Scientist: How does a small protein grip a surface where greasy side chains lie among charged, polar loops? It has to cover the former without stranding the latter away from water. That is the problem posed by this DUF7352 domain-containing protein from Deinococcus sp. Leaf326.

The target sequence: MTPDPHHIQKYQLLVESSLAIPLSPQAEVIFVSITGPQHTPTIWVRVDRADLTPRVQRAFVLVRNGMPFPSSAQYRGTIAGPFRGPDGNFATRHVVEWPR

The starting minibinder, 94 residues long: MEYNLMIWIADLESYLPKFFKITKSDSKEDIAKKAADYLRENIDDDEPFDFYAYIYPEDSDDDDNDYSFKLKGMTPSQAIAAIGVIAAGVLANQ

The predicted pose of the binder on its target:
């Protein structure tokens, strides 16, 4: 058996300030930034191709300074720089993974 | 000028927040209907919960003008009415 390599997938957060994505529970968000000509908030996820764990809906919310979120939520990164989000044009948003 | 309203159910942490656009032309009843669509989609009973409502302007990172309200121990019906009143009141003072 040959170990499968990891790979990185990206997901644009296009439509709402929150987005649920089917991902393995073991997939790791490793980077958040902006992509495309519309300066769209985007997450990068490291996956192991040998991971056969069933995918679950993992949800990500763009959180503003001062905005409340659950204490059990997990910080994934901060997007710094001008971007177009679903709630307007901003320079900073924190990507927070909401608890299941 | 447009504003954003975020609502989430603090006691049900796995439930995603909902974001709405609101303006000064929205009545408290208009805003309450938006809140009701979200809260009744997720809650069928009339038990009390803690909720948050968060209001902020479009296109500004200046959070000094943001409004955060914790609605502690309210039934969904009470929270819907309160959010409508609170949000309309905030916008009337802008």
């Amino acid at each position: 058996m040959t170990p499968d390599p990891h790979h990185i997938q990206k997901y644009q957060l296009l439509v709402e300030s929150s987005l649920a994505i089917p991902l393995s529970p073991q997939a790791e968000v490793i980077f958040v930034s902006i992509t495309g000509p519309q300066h769209t908030p985007t997450i990068w996820v490291r996956v192991d191709r040998a991971d056969l764990t069933p995918r679950v809906q993992r949800a990500f919310v763009l959180v503003r300074n001062g905005m409340p979120f659950p204490s059990s939520a997990q910080y994934r990164g901060t997007i710094a720089g001008p971007f177009r989000g679903p709630d307007g044009n901003f320079a900073t948003r924190h990507v927070v993974e909401w608890p299941r | 000028m447009e504003y954003n309203l975020m609502i989430w159910i603090a006691d049900l942490e796995s439930y995603l927040p909902k974001f709405f656009k609101i303006t000064k032309s929205d009545s408290k009843e208009d805003i309450a209907k938006k809140a009701a669509d979200y809260l009744r989609e997720n809650i069928d009973d009339d038990e009390p919960f803690d909720f948050y409502a968060y209001i902020y302007p479009e296109d500004s990172d200046d959070d000094d003008n943001d409004y955060s309200f914790k609605l502690k121990g309210m039934t969904p019906s009470q929270a819907i009415a309160a959010i409508g009143v609170i949000a309309a009141g905030v916008l009337a003072n802008q």

Colleague: All structures and binding effects here are inferred by computation, not observed. Swaps are always in the binder, and the partners we name for them belong to the target.

Scientist: Take W8F, S14E and D66Y. Trp8 lies against Pro68, Phe69, Pro70 and Trp98, Ser14 touches Arg100, and Asp66 forms a salt bridge with Arg64.

Colleague: This variant is a poorer predicted binder, and the parent sequence stays. The binder shifts, Phe8 misses Pro68, Glu14 hardly reaches Arg100, and Tyr66 rests on Asn65 and Gly66. The smaller ring at position 8 may cover too little.

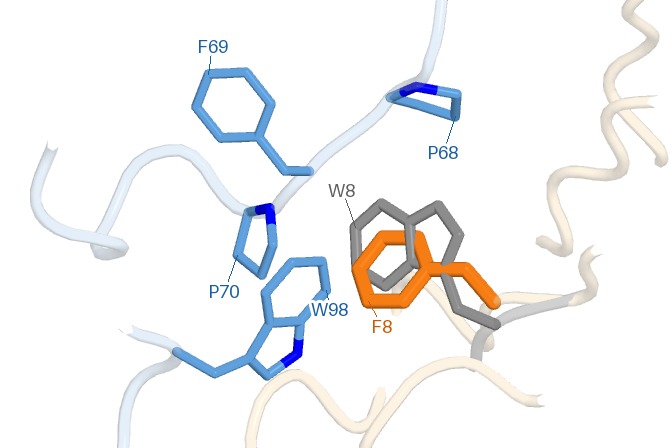
W8F beside target Pro68, Phe69, Pro70 and Trp98, with the old side chain gray, the new one orange and target residues blue. Throughout, dashed lines are the polar contacts of just the one model drawn; the description keeps to bonds found in a majority of the models.

Scientist: What about F19S with Y56G? Phe19 contacts Ser17, Val61 and Met67, while Tyr56 meets Arg64 and Met67 and hydrogen-bonds to Asp87.

Colleague: They are predicted to impair binding severely, and no reliable complex emerges. Removing two rings probably hollows out the interface around target Met67.

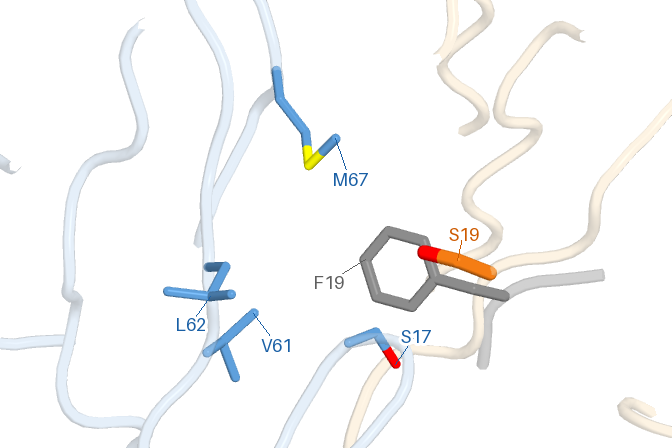
F19S with target Ser17, Val61, Leu62 and Met67.

Scientist: And E13L with F19H? Besides Phe19, that replaces a glutamate that touches Pro70 and hydrogen-bonds to Ser72 and, through its backbone, Trp98.

Colleague: The variant underperforms badly in silico, with its placement uncertain. Leucine cannot make the side-chain hydrogen bond, and histidine may be too polar for target Val61 and Met67.

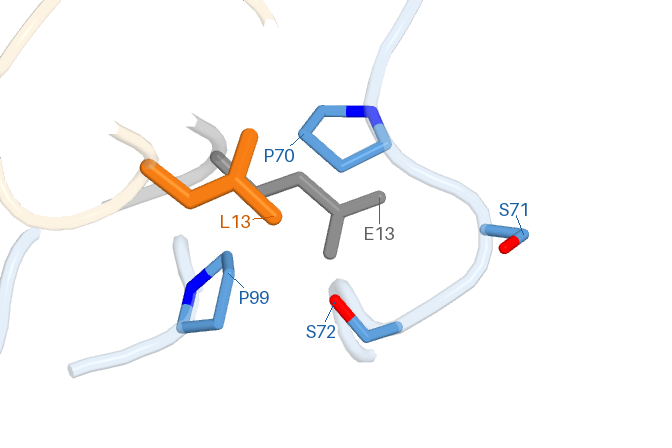
E13L with target Pro70, Ser71, Ser72 and Pro99.

Scientist: F19L and D66H change that same ring and the aspartate paired with Arg64.

Colleague: The result is a far poorer predicted binder, again without a trustworthy position. Hydrophobicity alone may not replace a flat ring, though the lost charge is another suspect.

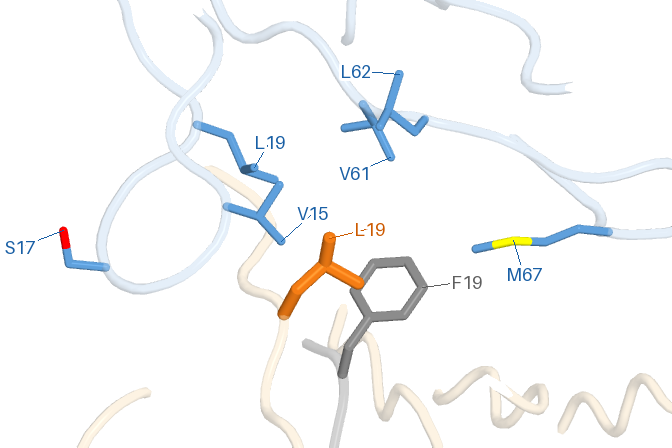
F19L with target Ser17, Val61, Leu62 and Met67.

Scientist: Consider Y15V, L16W and D66Q. Tyr15's backbone bonds to Trp98, Leu16 sits on Ala59 and Trp98, and Asp66 has its salt bridge.

Colleague: In silico, this underperforms heavily and finds no dependable fit. Tryptophan may be too bulky at position 16, but the three swaps cannot be separated.

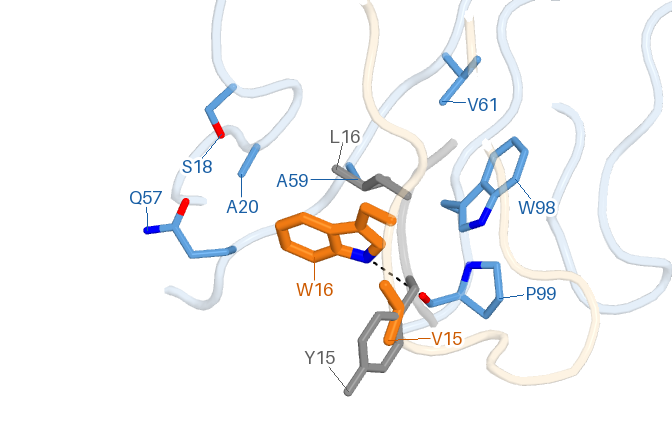
L16W and Y15V near target Ala59, Val61 and Trp98.

Scientist: How do S14T, L16I and Y54F fare? Ser14 and Leu16 we have met; Tyr54 spans Arg64, Gly66, Met67 and Pro68 and bonds to Asn65's backbone.

Colleague: Predicted binding is about unchanged, so the parent sequence stands. Thr14 keeps Arg100, Ile16 keeps only Ala59, and Phe54 loses Pro68 and the hydrogen bond. New bonds elsewhere, including binder Glu13 to target Ser71, may compensate.

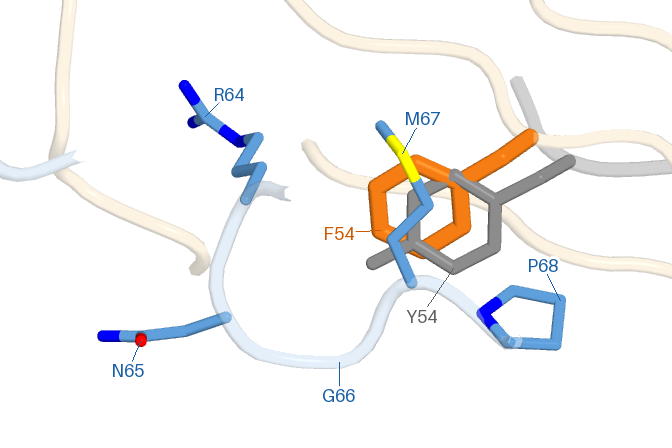
Y54F along target Arg64 through Pro68.

Scientist: Then F19Y with D61M? Alongside Phe19, that changes an aspartate that touches Phe90, bonds to Ala91's backbone and pairs with Arg93.

Colleague: The pair is predicted to impair binding. Tyr19 retains only Ser17, and Met61 only Ala91. The added hydroxyl may suit the greasy patch poorly, and methionine cannot form a salt bridge.

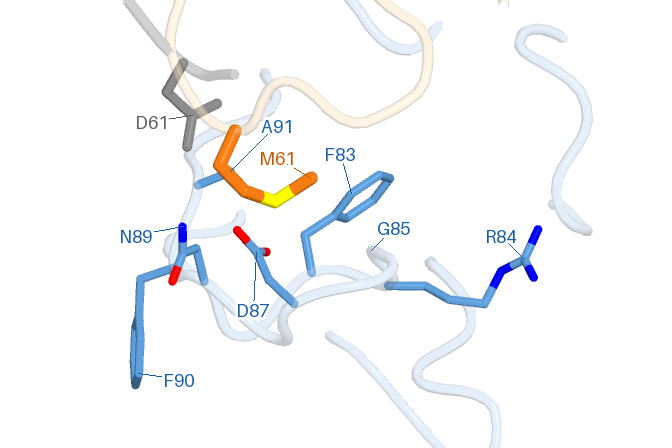
D61M near target Asn89, Phe90 and Ala91.

Scientist: What of L16P and D63E? Leu16 covers Ala59 and Trp98, while Asp63 only grazes Arg64, Asn65 and Gly66.

Colleague: This variant outperforms the parent sequence in silico and replaces it. Pro16 keeps both partners, the longer Glu63 reaches Asn65, and binder Pro17 gains a backbone bond to target Ser18. Proline may stiffen the loop in a useful shape.

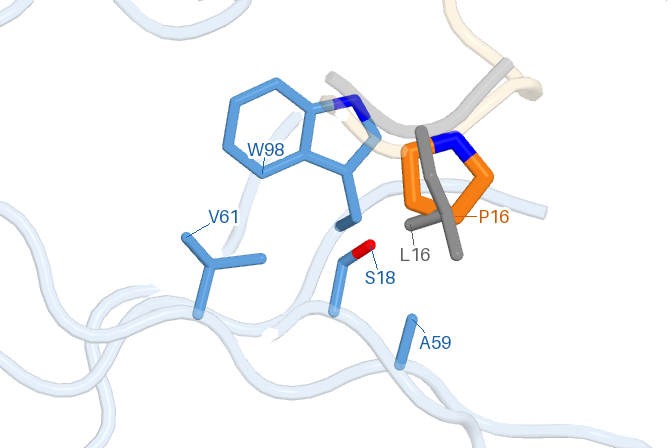
L16P with target Ser18, Ala59, Val61 and Trp98.

Scientist: Now W8Q, F19Y and Y54P. Trp8 covers the patch around Pro70, Phe19 touches Glu16, Ser17, Val61 and Met67, and Tyr54 follows the Arg64 loop.

Colleague: That makes a much poorer predicted binder, which sits differently. Gln8 and Pro54 scarcely touch the target, and Tyr19 moves to Val15 and Leu62. Two aromatic surfaces vanish, and proline probably disturbs its strand.

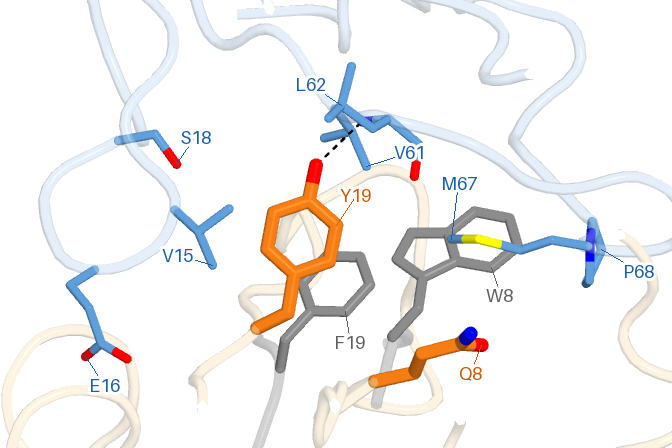
F19Y and W8Q near target Val15, Val61, Leu62, Met67 and Pro68.

Scientist: And S14K with S60T? Ser14 touches Arg100, and Ser60's backbone bonds to Arg64.

Colleague: These are predicted to impair binding, although both contacts survive. The contacts don't explain it, but lysine beside target Arg100 could bring charge repulsion.

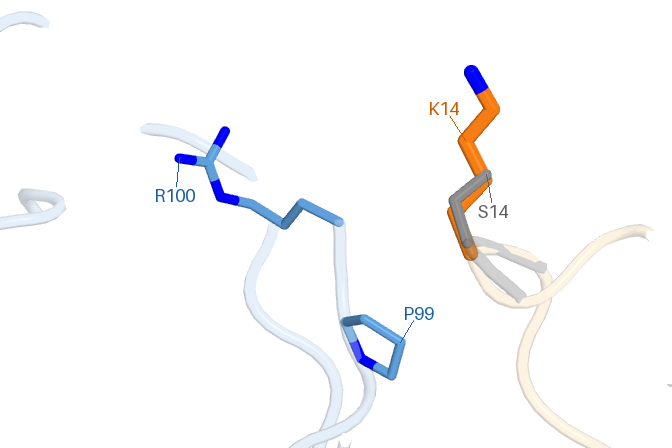
S14K with target Pro99 and Arg100.

Scientist: E13A and P16S alter the glutamate at Pro70, Ser72 and Trp98, and the proline on Ala59 and Trp98.

Colleague: The variant underperforms by a wide margin in silico. Ala13 keeps Pro70 and the backbone bond but loses Ser72; Ser16 hardly meets either partner. Binder Pro17's bond to Ser18 also goes, consistent with a looser loop.

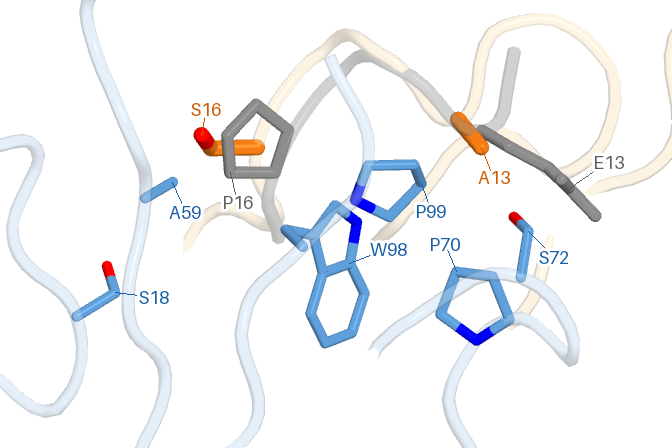
E13A and P16S near target Ala59, Pro70, Ser72 and Trp98.

Scientist: How about N4I, Y15E and E58K? Asn4 touches Glu16, Tyr15's backbone bonds to Trp98, and Glu58 pairs with Arg84 but lies near the like-charged Glu16.

Colleague: Together they are predicted to improve binding, giving a new parent sequence. Ile4 and Glu15 keep the old contacts, while Lys58 forms salt bridges with Glu16 and Asp87. Turning repulsion into attraction is a plausible reason, though no variant isolates it.

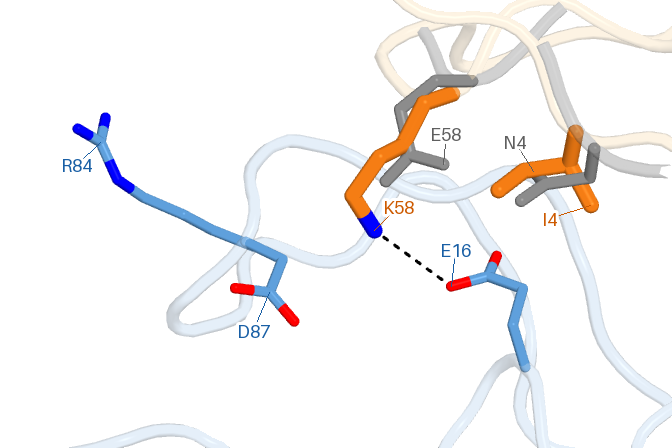
E58K and N4I with target Glu16, Arg84 and Asp87.

Scientist: D62M and D66E both change partners of Arg64: Asp62 through its backbone, Asp66 through a salt bridge.

Colleague: This is a far poorer predicted binder. Glu66 preserves the bridge, but Met62 barely reaches Arg64, and neighboring binder residues lose Ala91, Pro82 and Asn65. The loop's shape may depend on the short aspartate at 62.

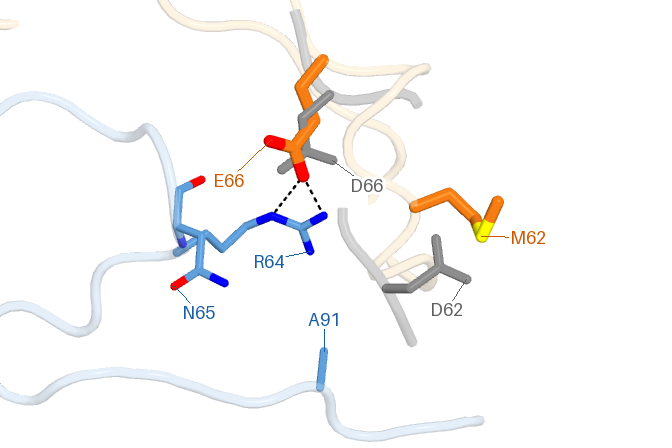
D62M and D66E with target Arg64, Asn65 and Ala91.

Scientist: What about D61E and E63R? Asp61 now rests on Pro82, and Glu63 on Asn65.

Colleague: They underperform in silico. Glu61 keeps Pro82, Arg63 makes little contact, and the binder loop loses backbone bonds to Ala91 and Arg64. A positive charge near target Arg64 may be unwelcome.

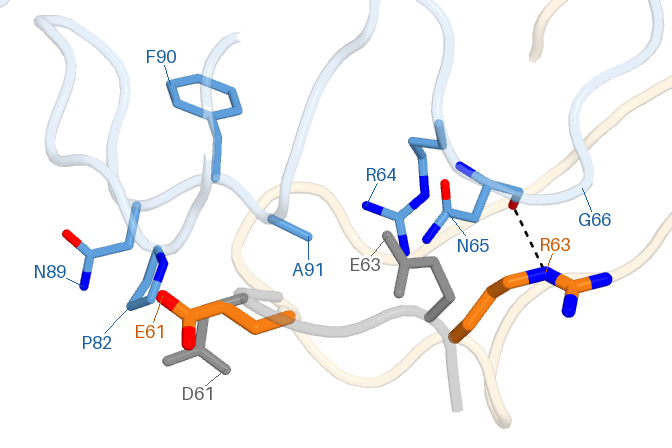
D61E and E63R near target Arg64, Asn65 and Pro82.

Scientist: Take E2I with D66Y. Glu2 has no steady partner, and Asp66 still pairs with Arg64.

Colleague: This is a better predicted binder and becomes the parent sequence. Ile2 also lacks steady contact, while Tyr66 lies on Asn65 and Gly66, and binder Tyr54 gains a hydrogen bond to Arg64. That packing may outweigh the salt bridge. D66Y's earlier setback could thus reflect its companion swaps or the different background.

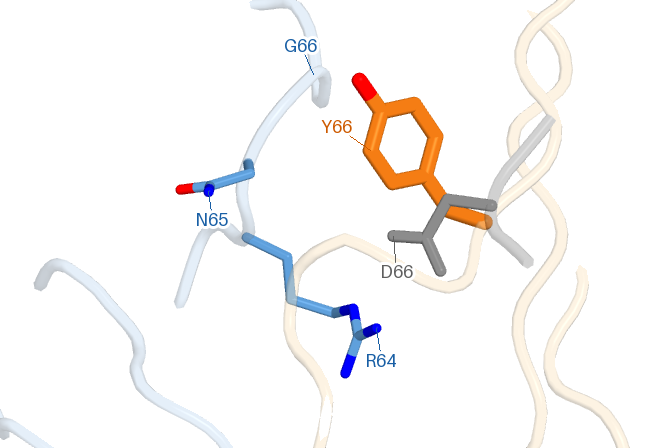
D66Y with target Arg64, Asn65 and Gly66.

Scientist: And E13K with Y66F? Glu13 touches Pro70 and bonds to Trp98 through its backbone; Tyr66 covers Asn65 and Gly66.

Colleague: They are predicted to impair binding sharply. Lys13 keeps those contacts, but Phe66 pulls away and binder Tyr54 loses its bond to Arg64. The hydroxyl may help seat the ring, though the charge reversal could also matter.

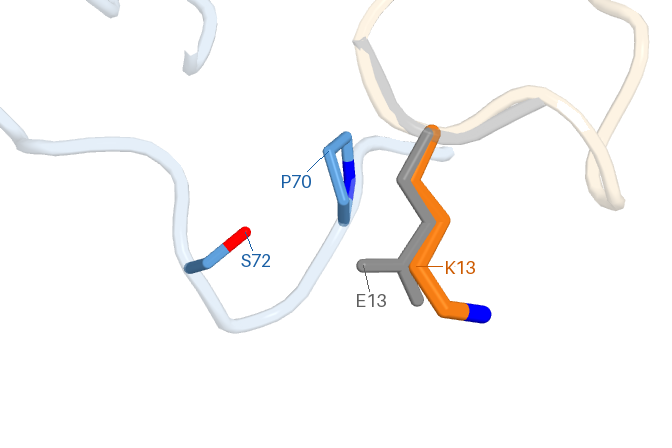
E13K with target Pro70 and Ser72.

Scientist: What do E15L and Y54R do? Glu15's backbone bonds to Trp98, and Tyr54 runs from Arg64 to Met67, hydrogen-bonding to Arg64 and Asn65.

Colleague: In silico, the variant underperforms markedly. Leu15 keeps the backbone bond. Arg54 bonds to the backbones of Asn65 and Gly66 and touches Met67, but loses Arg64, and binder Lys58 loses Glu16. A flexible cation probably substitutes poorly for a ring beside an arginine.

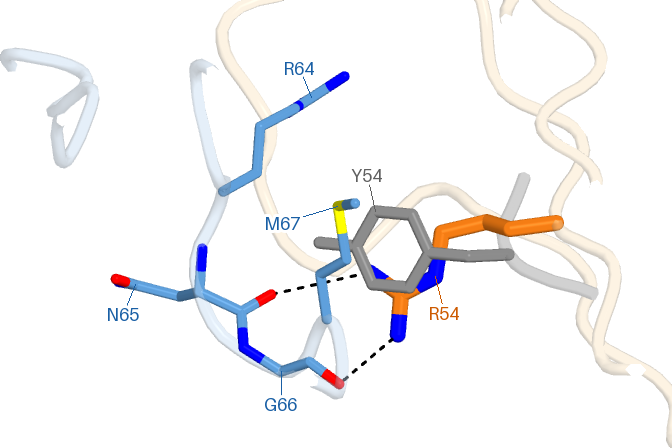
Y54R with target Arg64, Asn65, Gly66 and Met67.

Scientist: So which design is best overall?

Colleague: The one carrying E2I, N4I, Y15E, L16P, E58K, D63E and D66Y. It is a far better predicted binder than the start, with a confidently modelled interface.

Its sequence: MIYILMIWIADLESEPPKFFKITKSDSKEDIAKKAADYLRENIDDDEPFDFYAYIYPKDSDDEDNYYSFKLKGMTPSQAIAAIGVIAAGVLANQ

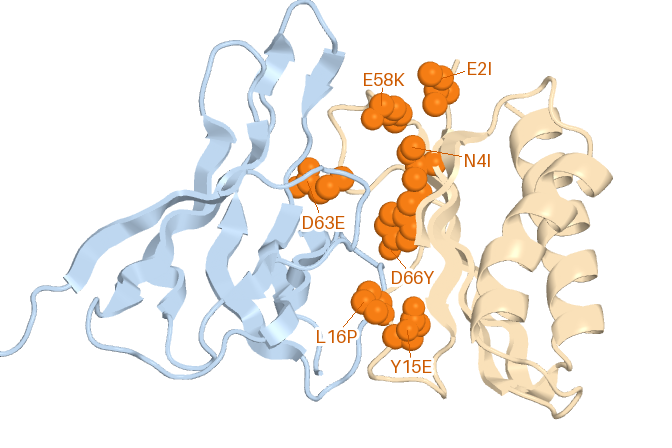
The final complex, with the target pale blue, the binder pale orange and side chains that differ from the start as orange spheres.

Scientist: What does this target want from a binder?

Colleague: The predictions favor a core of rings: Trp8 on the target's Pro68, Phe69, Pro70 and Trp98, Phe19 on Val61 and Met67, and tyrosines at 54, 56 and 66 along the Arg64 loop. Around it, they favor a compact, rigid Pro16 by Trp98, Lys58 facing Glu16, a small neutral residue at 14, and acidic residues at 13 and 61 to 63. They argue against replacing Phe19, stripping away the rings, making position 16 bulky or polar, and placing positive charge beside target Arg64 or Arg100. Since the swaps come in groups, each preference remains an inference.